Engineer: What is the target?

Analyst: It is intraflagellar transport protein 122 homolog from Ecdysozoa, possibly just one domain of it, and the binder is a nanobody. Every structure and binding outcome here is predicted by a model, not measured.

Engineer: These are the sequences, each numbered sequentially along its chain rather than by an antibody scheme.

Target: MNISEGSCVYDLAFKPDGSQLLVAAGTRVLVYDSTEGTLLHSLKGHKDLVYAVAFSHDGEKFASGSADKSVIIWTEEHEGTLKYT

Starting nanobody: QVQLQESGGGLVQAGGSLRLSCAASGQTSSIILMGWFRQAPGKEREFVALIALSNGRTYYADSVQGRFTISRDNAETTVYLQMNSLKPEDTAVYYCAAYRFPPPNPEQLYVYWGQGTQVTVSS

Computed backbone of the complex, before any changes:
């Protein structure tokens, strides 16, 4: 598996309690357990590069923004519930 | 393949300041996030502060927000933790962490750790 210098992580976000790390990688949002480092979810929904991720202040939701001109709001169950262009 | 060297720990009175440094060497091009965790005796290692190397975005634990500042030196892969207004509860071994991405196993984050530097805050 070649990992090129063009393969990049555009953004990262920590859940406010520090328990999860979000990684904007390619067209996916990856969710990792911060303590054990395990991949919890690889979230599909965007059709182009994800360039931004952020948790809500209380940590119950997070948002991802993409070059596909959309924003998805993700719930604690990791399902996209709102999409705006 | 990446070596992390912490420095700057020591003994300081409550209300004082310290500055920690962590220098990364080796194959540092894959490091996306660097920062600090700490572990007090009998407690779990806890997050303190992180900085994303691509865009400079910083993240802080609530317990240090407003008192600690993480920064980096772009010329060398080095991060700093400026610790102000230190309290006895900040006493811990502080570990530098550097996150590699993509990890060799995509289901598991890969983190390089330093050996730790002791910070002791006396009352």

Where does the nanobody sit?

Analyst: It covers a largely hydrophobic set of strands and their neighbouring loops. CDR1 and CDR2 meet target D11 to F14, while CDR3 lies over target V9, L21, V23, L30 and Y32 and hydrogen-bonds to the backbone from E36 to L39.

Engineer: Trial 1 changes the binder from L to R at position 33 in CDR1 and Y to F at position 59 in CDR2. What happens?

Analyst: The modelled interface deteriorates sharply, leaving no reliable docking arrangement. Binder L33 rests against target L12, and binder Y59 hydrogen-bonds to that residue's backbone. Putting a charge on a hydrophobic surface or removing the hydroxyl could each be responsible.

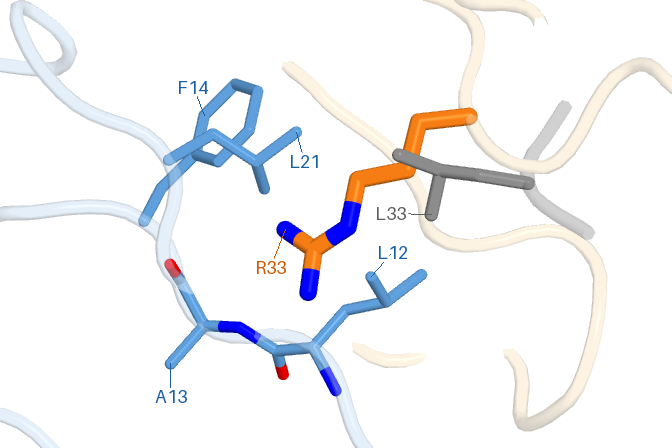
L to R at position 33 near target L12 and F14, with the old side chain gray, the new one orange and target residues blue. These views use one predicted model apiece and draw its polar contacts as dashes; the text counts only contacts that most of the models share.

Engineer: What about trial 2, L to F at position 50 in CDR2 and E to D at position 107 in CDR3?

Analyst: Predicted affinity is higher, and this becomes the current lead. Position 50 still meets target F14, and position 107 keeps its backbone hydrogen bond with target L39. A ring may fit F14 better, but the partners are unchanged and neither substitution is isolated.

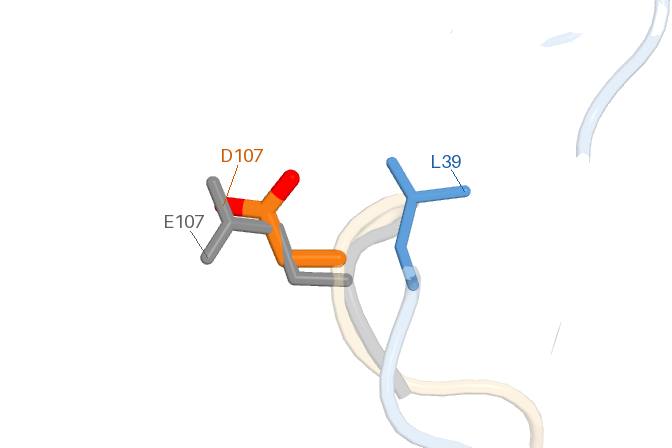
E to D at position 107 beside target L39.

Engineer: Trial 3 takes S to Y at position 30 in CDR1, with D to E at position 107.

Analyst: Predicted binding is essentially unchanged, so the lead stays. Neither residue at position 30 engages the target consistently. Binder E107 adds side-chain contact with target L39 and retains the backbone bond, which any of these acidic residues can supply regardless of length.

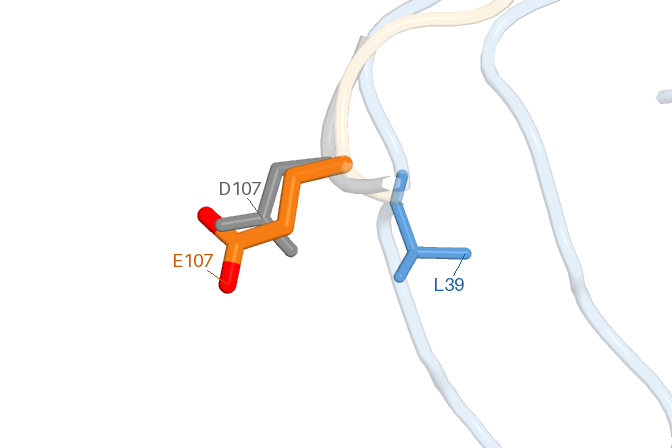
D to E at position 107 beside target L39.

Engineer: And trial 4, F to I at position 101 in CDR3?

Analyst: It performs about like the lead in silico and is not kept. Binder F101 spans target I3, V9, V23, A25, L30 and Y32, whereas isoleucine holds no lasting contact. The contacts do not explain why that loss costs so little.

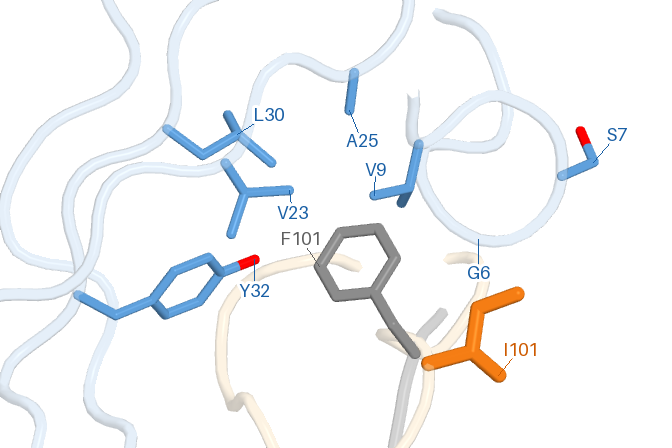
F to I at position 101 near target V9, V23, L30 and Y32.

Engineer: Trial 5 combines S to Y at position 30 with F to I at position 101.

Analyst: The modelled interface is no better or worse, and the lead holds. Binder Y30 finds no partner, while I101 reaches target V23 and Y32. Binder R45 gains a hydrogen bond to target T35, but bonds to the target backbone at E36 and L39 disappear, perhaps cancelling the gain.

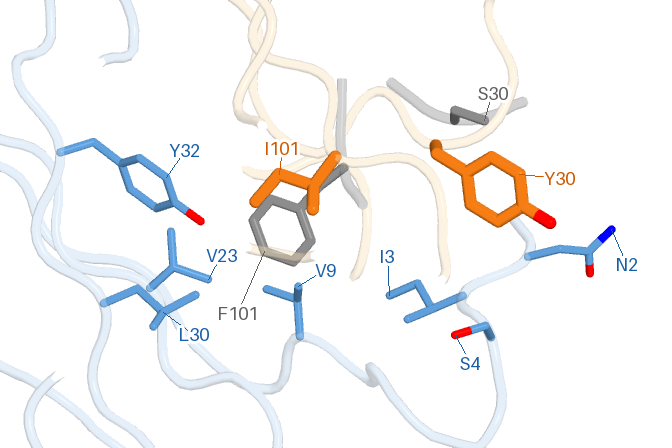
F to I at position 101 and S to Y at position 30, with target I3, V9, V23 and Y32.

Engineer: What does S to Y at position 30 do alone, in trial 6?

Analyst: Predicted affinity stays level, so it is not carried forward. In this pose the tyrosine, like the serine, has no stable hold on the target.

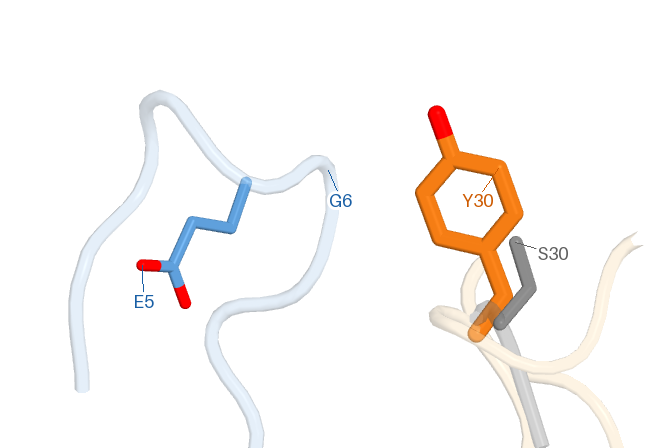
S to Y at position 30 near target E5 and G6.

Engineer: Trial 7 makes two CDR3 substitutions, Y to K at position 99 and F to V at position 101.

Analyst: This is a far poorer predicted binder, with no dependable pose. In the lead, binder Y99 lies against target F14 and L21 and hydrogen-bonds to the backbone of S34. Lysine probably suits that hydrophobic spot badly, though valine also shrinks the neighbouring contact, so the blame cannot be divided.

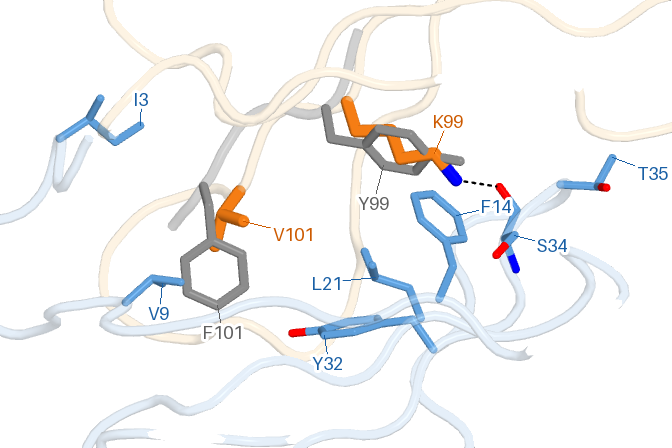
Y to K at position 99 and F to V at position 101, with target F14, L21, Y32 and S34.

Engineer: How does trial 8 fare, with R to Y at position 57 in CDR2?

Analyst: It matches the lead in silico without replacing it. Binder R57 forms a salt bridge with target D11, and tyrosine puts nothing in its place. That charge pair seems dispensable, possibly because water competes for both partners.

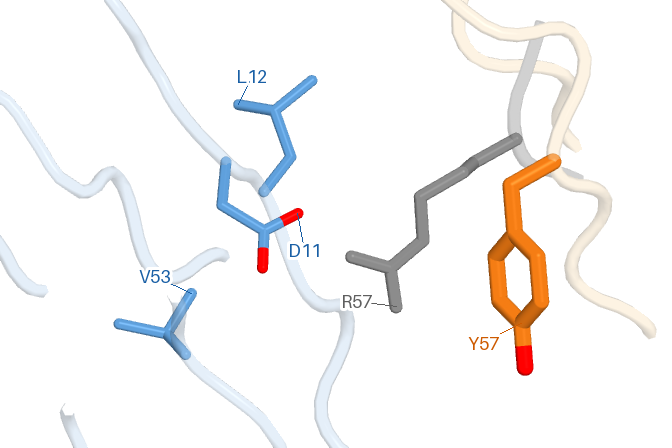
R to Y at position 57 near target D11, L12 and V53.

Engineer: Trial 9 pairs L to A at position 33 with F to I at position 101.

Analyst: The modelled interface improves greatly, and both substitutions enter the current lead. Binder L33 touches target L12, F14 and L21, whereas alanine touches only F14, and I101 settles on target V9, V23 and Y32. The pose shifts, bringing binder F50 to target G18, A52 to L12 and P106 to C8, while binder Y59 loses its bond to L12.

Since I101 alone changes little in trial 4, the alanine appears necessary, whether by itself or with the isoleucine. Removing bulk may let the nanobody seat differently.

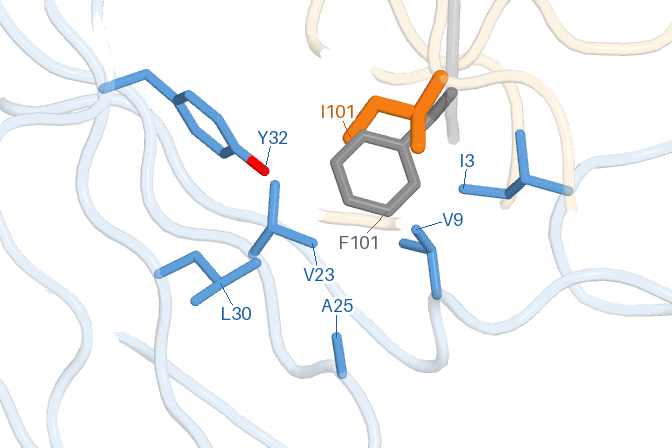
F to I at position 101 near target V9, V23 and Y32.

Engineer: What follows from L to H at position 109 in CDR3, in trial 10?

Analyst: It is predicted to impair binding and is dropped. Binder L109 nestles against target L21, Y32 and G37, and the more polar histidine keeps none of this. The pose moves: binder Y110 takes over Y32 and G37, but P106 leaves target C8, A25 and L30. The leucine likely anchors the loop.

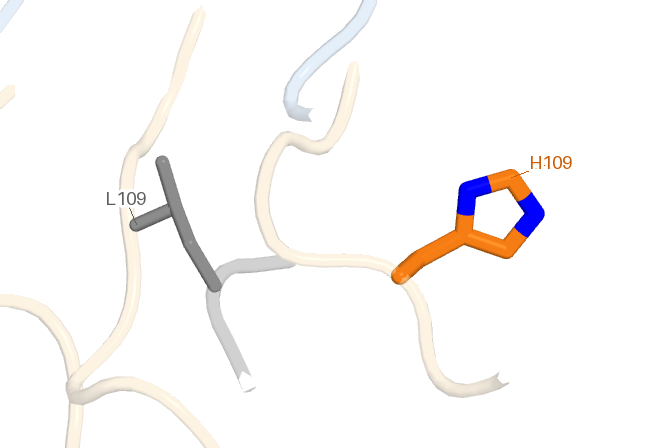
L to H at position 109, with the old binder overlaid on the new pose and no target residue near enough to draw.

Engineer: Trial 11 has S to L at position 29 in CDR1 and F to L at position 50.

Analyst: Predicted affinity is lower, so the lead stands. Position 29 makes no regular contact either way. Binder L50 keeps target F14 but loses G18, and binder A33 and Y99 part from F14 as F47 arrives. That rearrangement may be the cost, though either substitution could drive it.

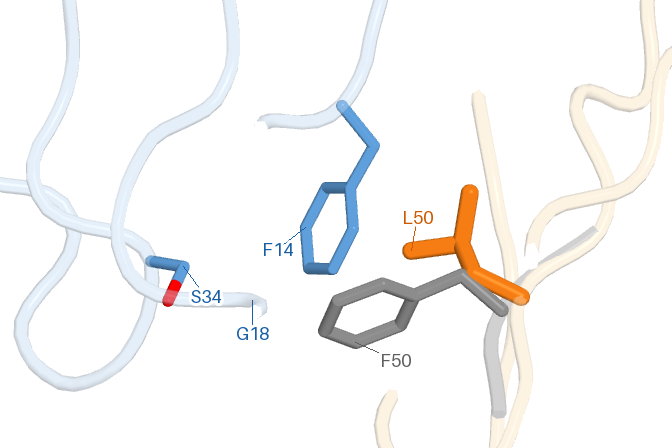
F to L at position 50 near target F14 and G18.

Engineer: Trial 12 stays in CDR2, with L to V at position 53 and R to N at position 57.

Analyst: Predicted binding hardly moves, and neither is adopted. Binder position 53 is off the interface before and after. Asparagine gives up the arginine's salt bridge with target D11 and its hydrogen bond to the L12 backbone, again suggesting that R57 is optional.

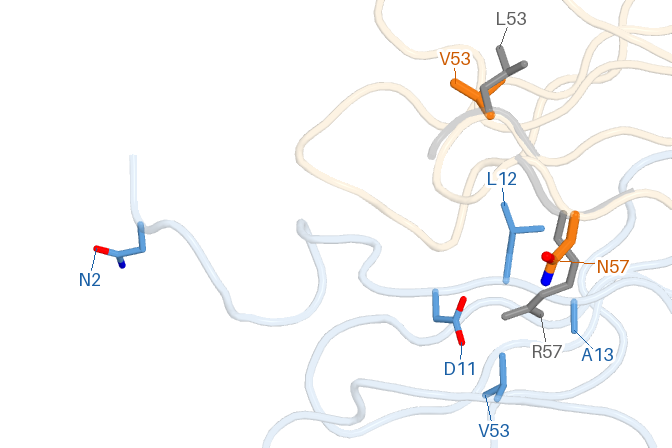
R to N at position 57 and L to V at position 53, with target D11, L12 and A13.

Engineer: And D to S at position 107, in trial 13?

Analyst: It is a comparable predicted binder, and the lead is retained. In the current pose binder D107 forms a salt bridge with target R28, while serine only grazes target L30, Y32 and L39. This charge pair also appears to add little.

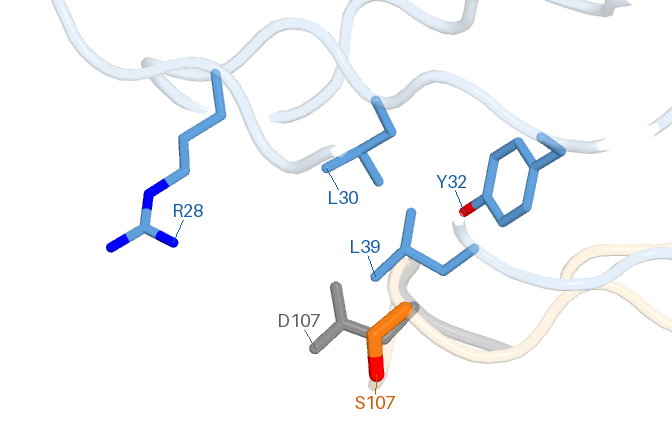
D to S at position 107 near target R28, L30, Y32 and L39.

Engineer: Trial 14 puts F to L at position 50 alongside D to E at position 107.

Analyst: The modelled interface holds about steady, and the lead is unchanged. Binder L50 loses target G18, and E107 trades the R28 salt bridge for contact with target L30 and L39. These reverse the substitutions of trial 2, so their advantage seems to depend on the surrounding design.

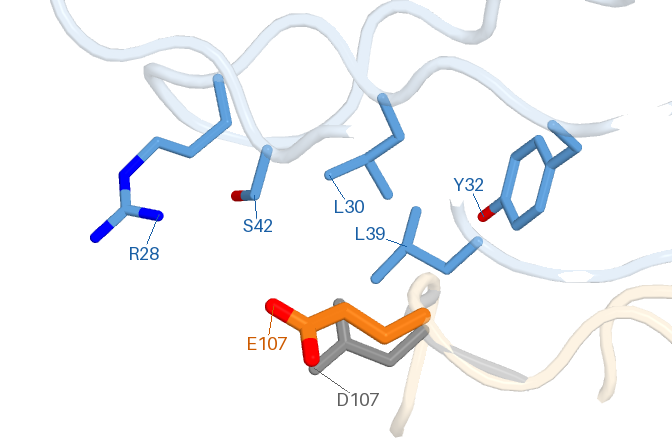
D to E at position 107 near target R28, L30 and L39.

Engineer: In trial 15 it is F to L at position 50 with Q to I at position 108 in CDR3.

Analyst: Predicted affinity is similar, so neither is kept. Position 108 has no persistent partner in this pose with either side chain. Binder L50 again lacks target G18, while framework W113 gains a hydrogen bond to the backbone of target T35, which may compensate.

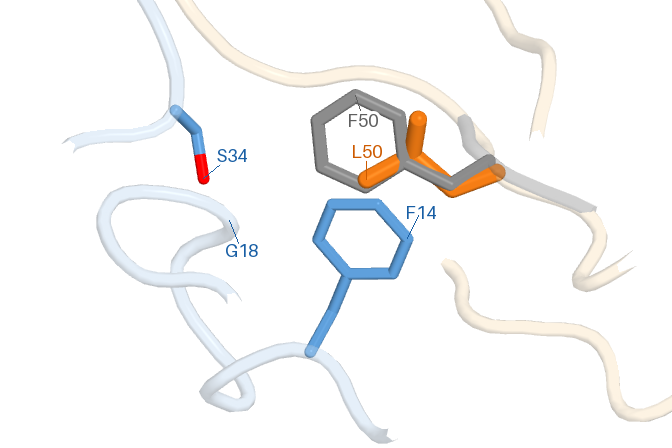
F to L at position 50 beside target F14, G18 and S34.

Engineer: What about trial 16, S to M at position 29 and V to H at position 111 in CDR3?

Analyst: It underperforms in silico and is discarded. Position 29 stays unengaged. Binder V111 only skims the target loop from S34 to G37, whereas histidine presses against it and hydrogen-bonds to the T35 backbone. Meanwhile binder I101 loses target Y32, L109 loses L21 and D107 loses R28. The new bond may come at the price of displacing CDR3, although the methionine is not ruled out.

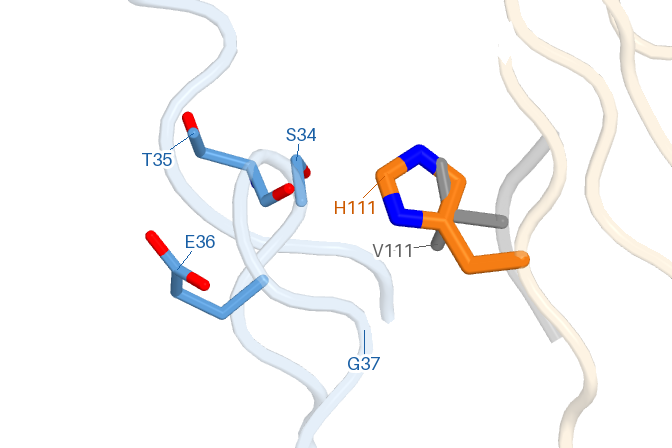
V to H at position 111 beside target S34, T35, E36 and G37.

Engineer: Trial 17 brings I to V at position 101 and P to Y at position 104, both in CDR3.

Analyst: The pair is predicted to leave binding much as it is, and the lead remains. Binder V101 keeps target V9 but no longer reaches V23 or Y32. Position 104 goes from brushing target C8 to brushing G6. The contacts do not show what offsets the losses.

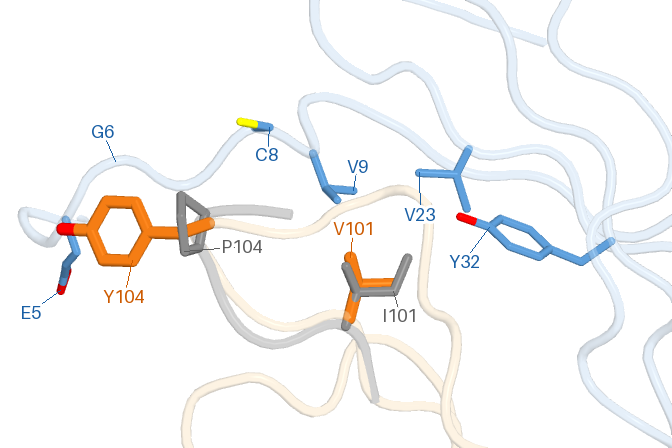
I to V at position 101 and P to Y at position 104, with target G6, C8, V9, V23 and Y32.

Engineer: Trial 18 joins F to L at position 50 to I to V at position 101.

Analyst: The modelled interface deteriorates, and the lead is kept. Binder L50 loses target G18, V101 loses V23 and Y32, and P106 lifts off C8 and L30. Each substitution is tolerated in another pairing, so trimming both hydrophobic contacts together may be too much.

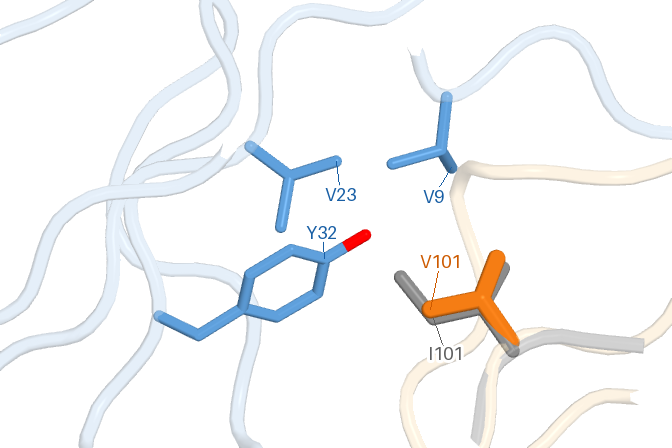
I to V at position 101 near target V9, V23 and Y32.

Engineer: Trial 19 applies S to Y at position 30 to the current lead.

Analyst: It outperforms the lead in silico and replaces it. Where serine has no partner, the tyrosine now lies against target G6 and S7, whose small size can leave room for a flat ring. The same substitution is neutral in trial 6, so the pose shift of trial 9 probably brings this loop within reach.

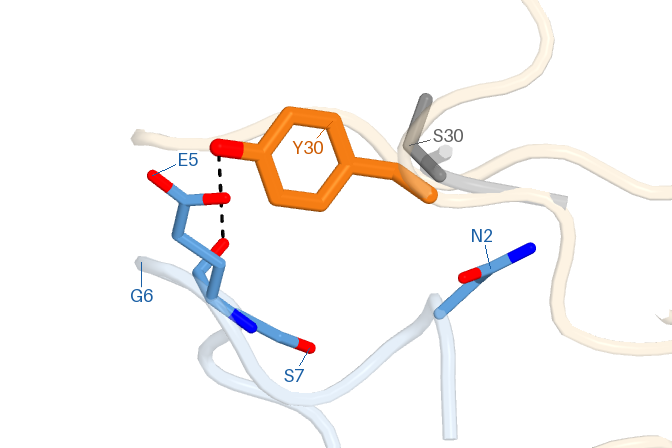
S to Y at position 30 beside target G6 and S7.

Engineer: Which design is best overall?

Analyst: That one, a far better predicted binder than the start, with a confidently modelled interface. It carries Y30, A33, F50, I101 and D107.

Final nanobody: QVQLQESGGGLVQAGGSLRLSCAASGQTSYIIAMGWFRQAPGKEREFVAFIALSNGRTYYADSVQGRFTISRDNAETTVYLQMNSLKPEDTAVYYCAAYRIPPPNPDQLYVYWGQGTQVTVSS

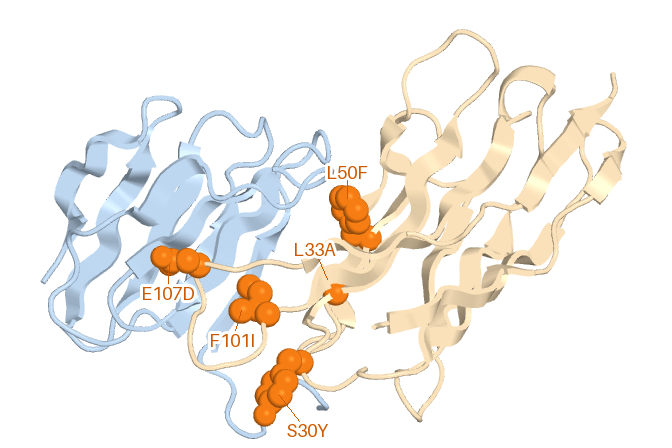
The whole final complex, with the target pale blue, the binder pale orange and side chains that differ from the start as orange spheres.

Engineer: So what does this target want from a binder?

Analyst: The predictions favor well-fitted hydrophobic contact. Around target F14, that means a small residue at binder position 33, tyrosines at 59 and 99, and, less decisively, phenylalanine at 50. Across target V9, L21, V23, L30 and Y32, it means isoleucine at 101, proline at 106 and leucine at 109, though only the leucine's importance is shown in isolation. With that pose in place, tyrosine at 30 adds contact with target G6 and S7.

The salt bridges from binder positions 57 and 107 look optional. The predictions argue against histidine at 109 and, from paired substitutions only, against positive charge at 33 or 99, histidine at 111, and shrinking 50 and 101 together.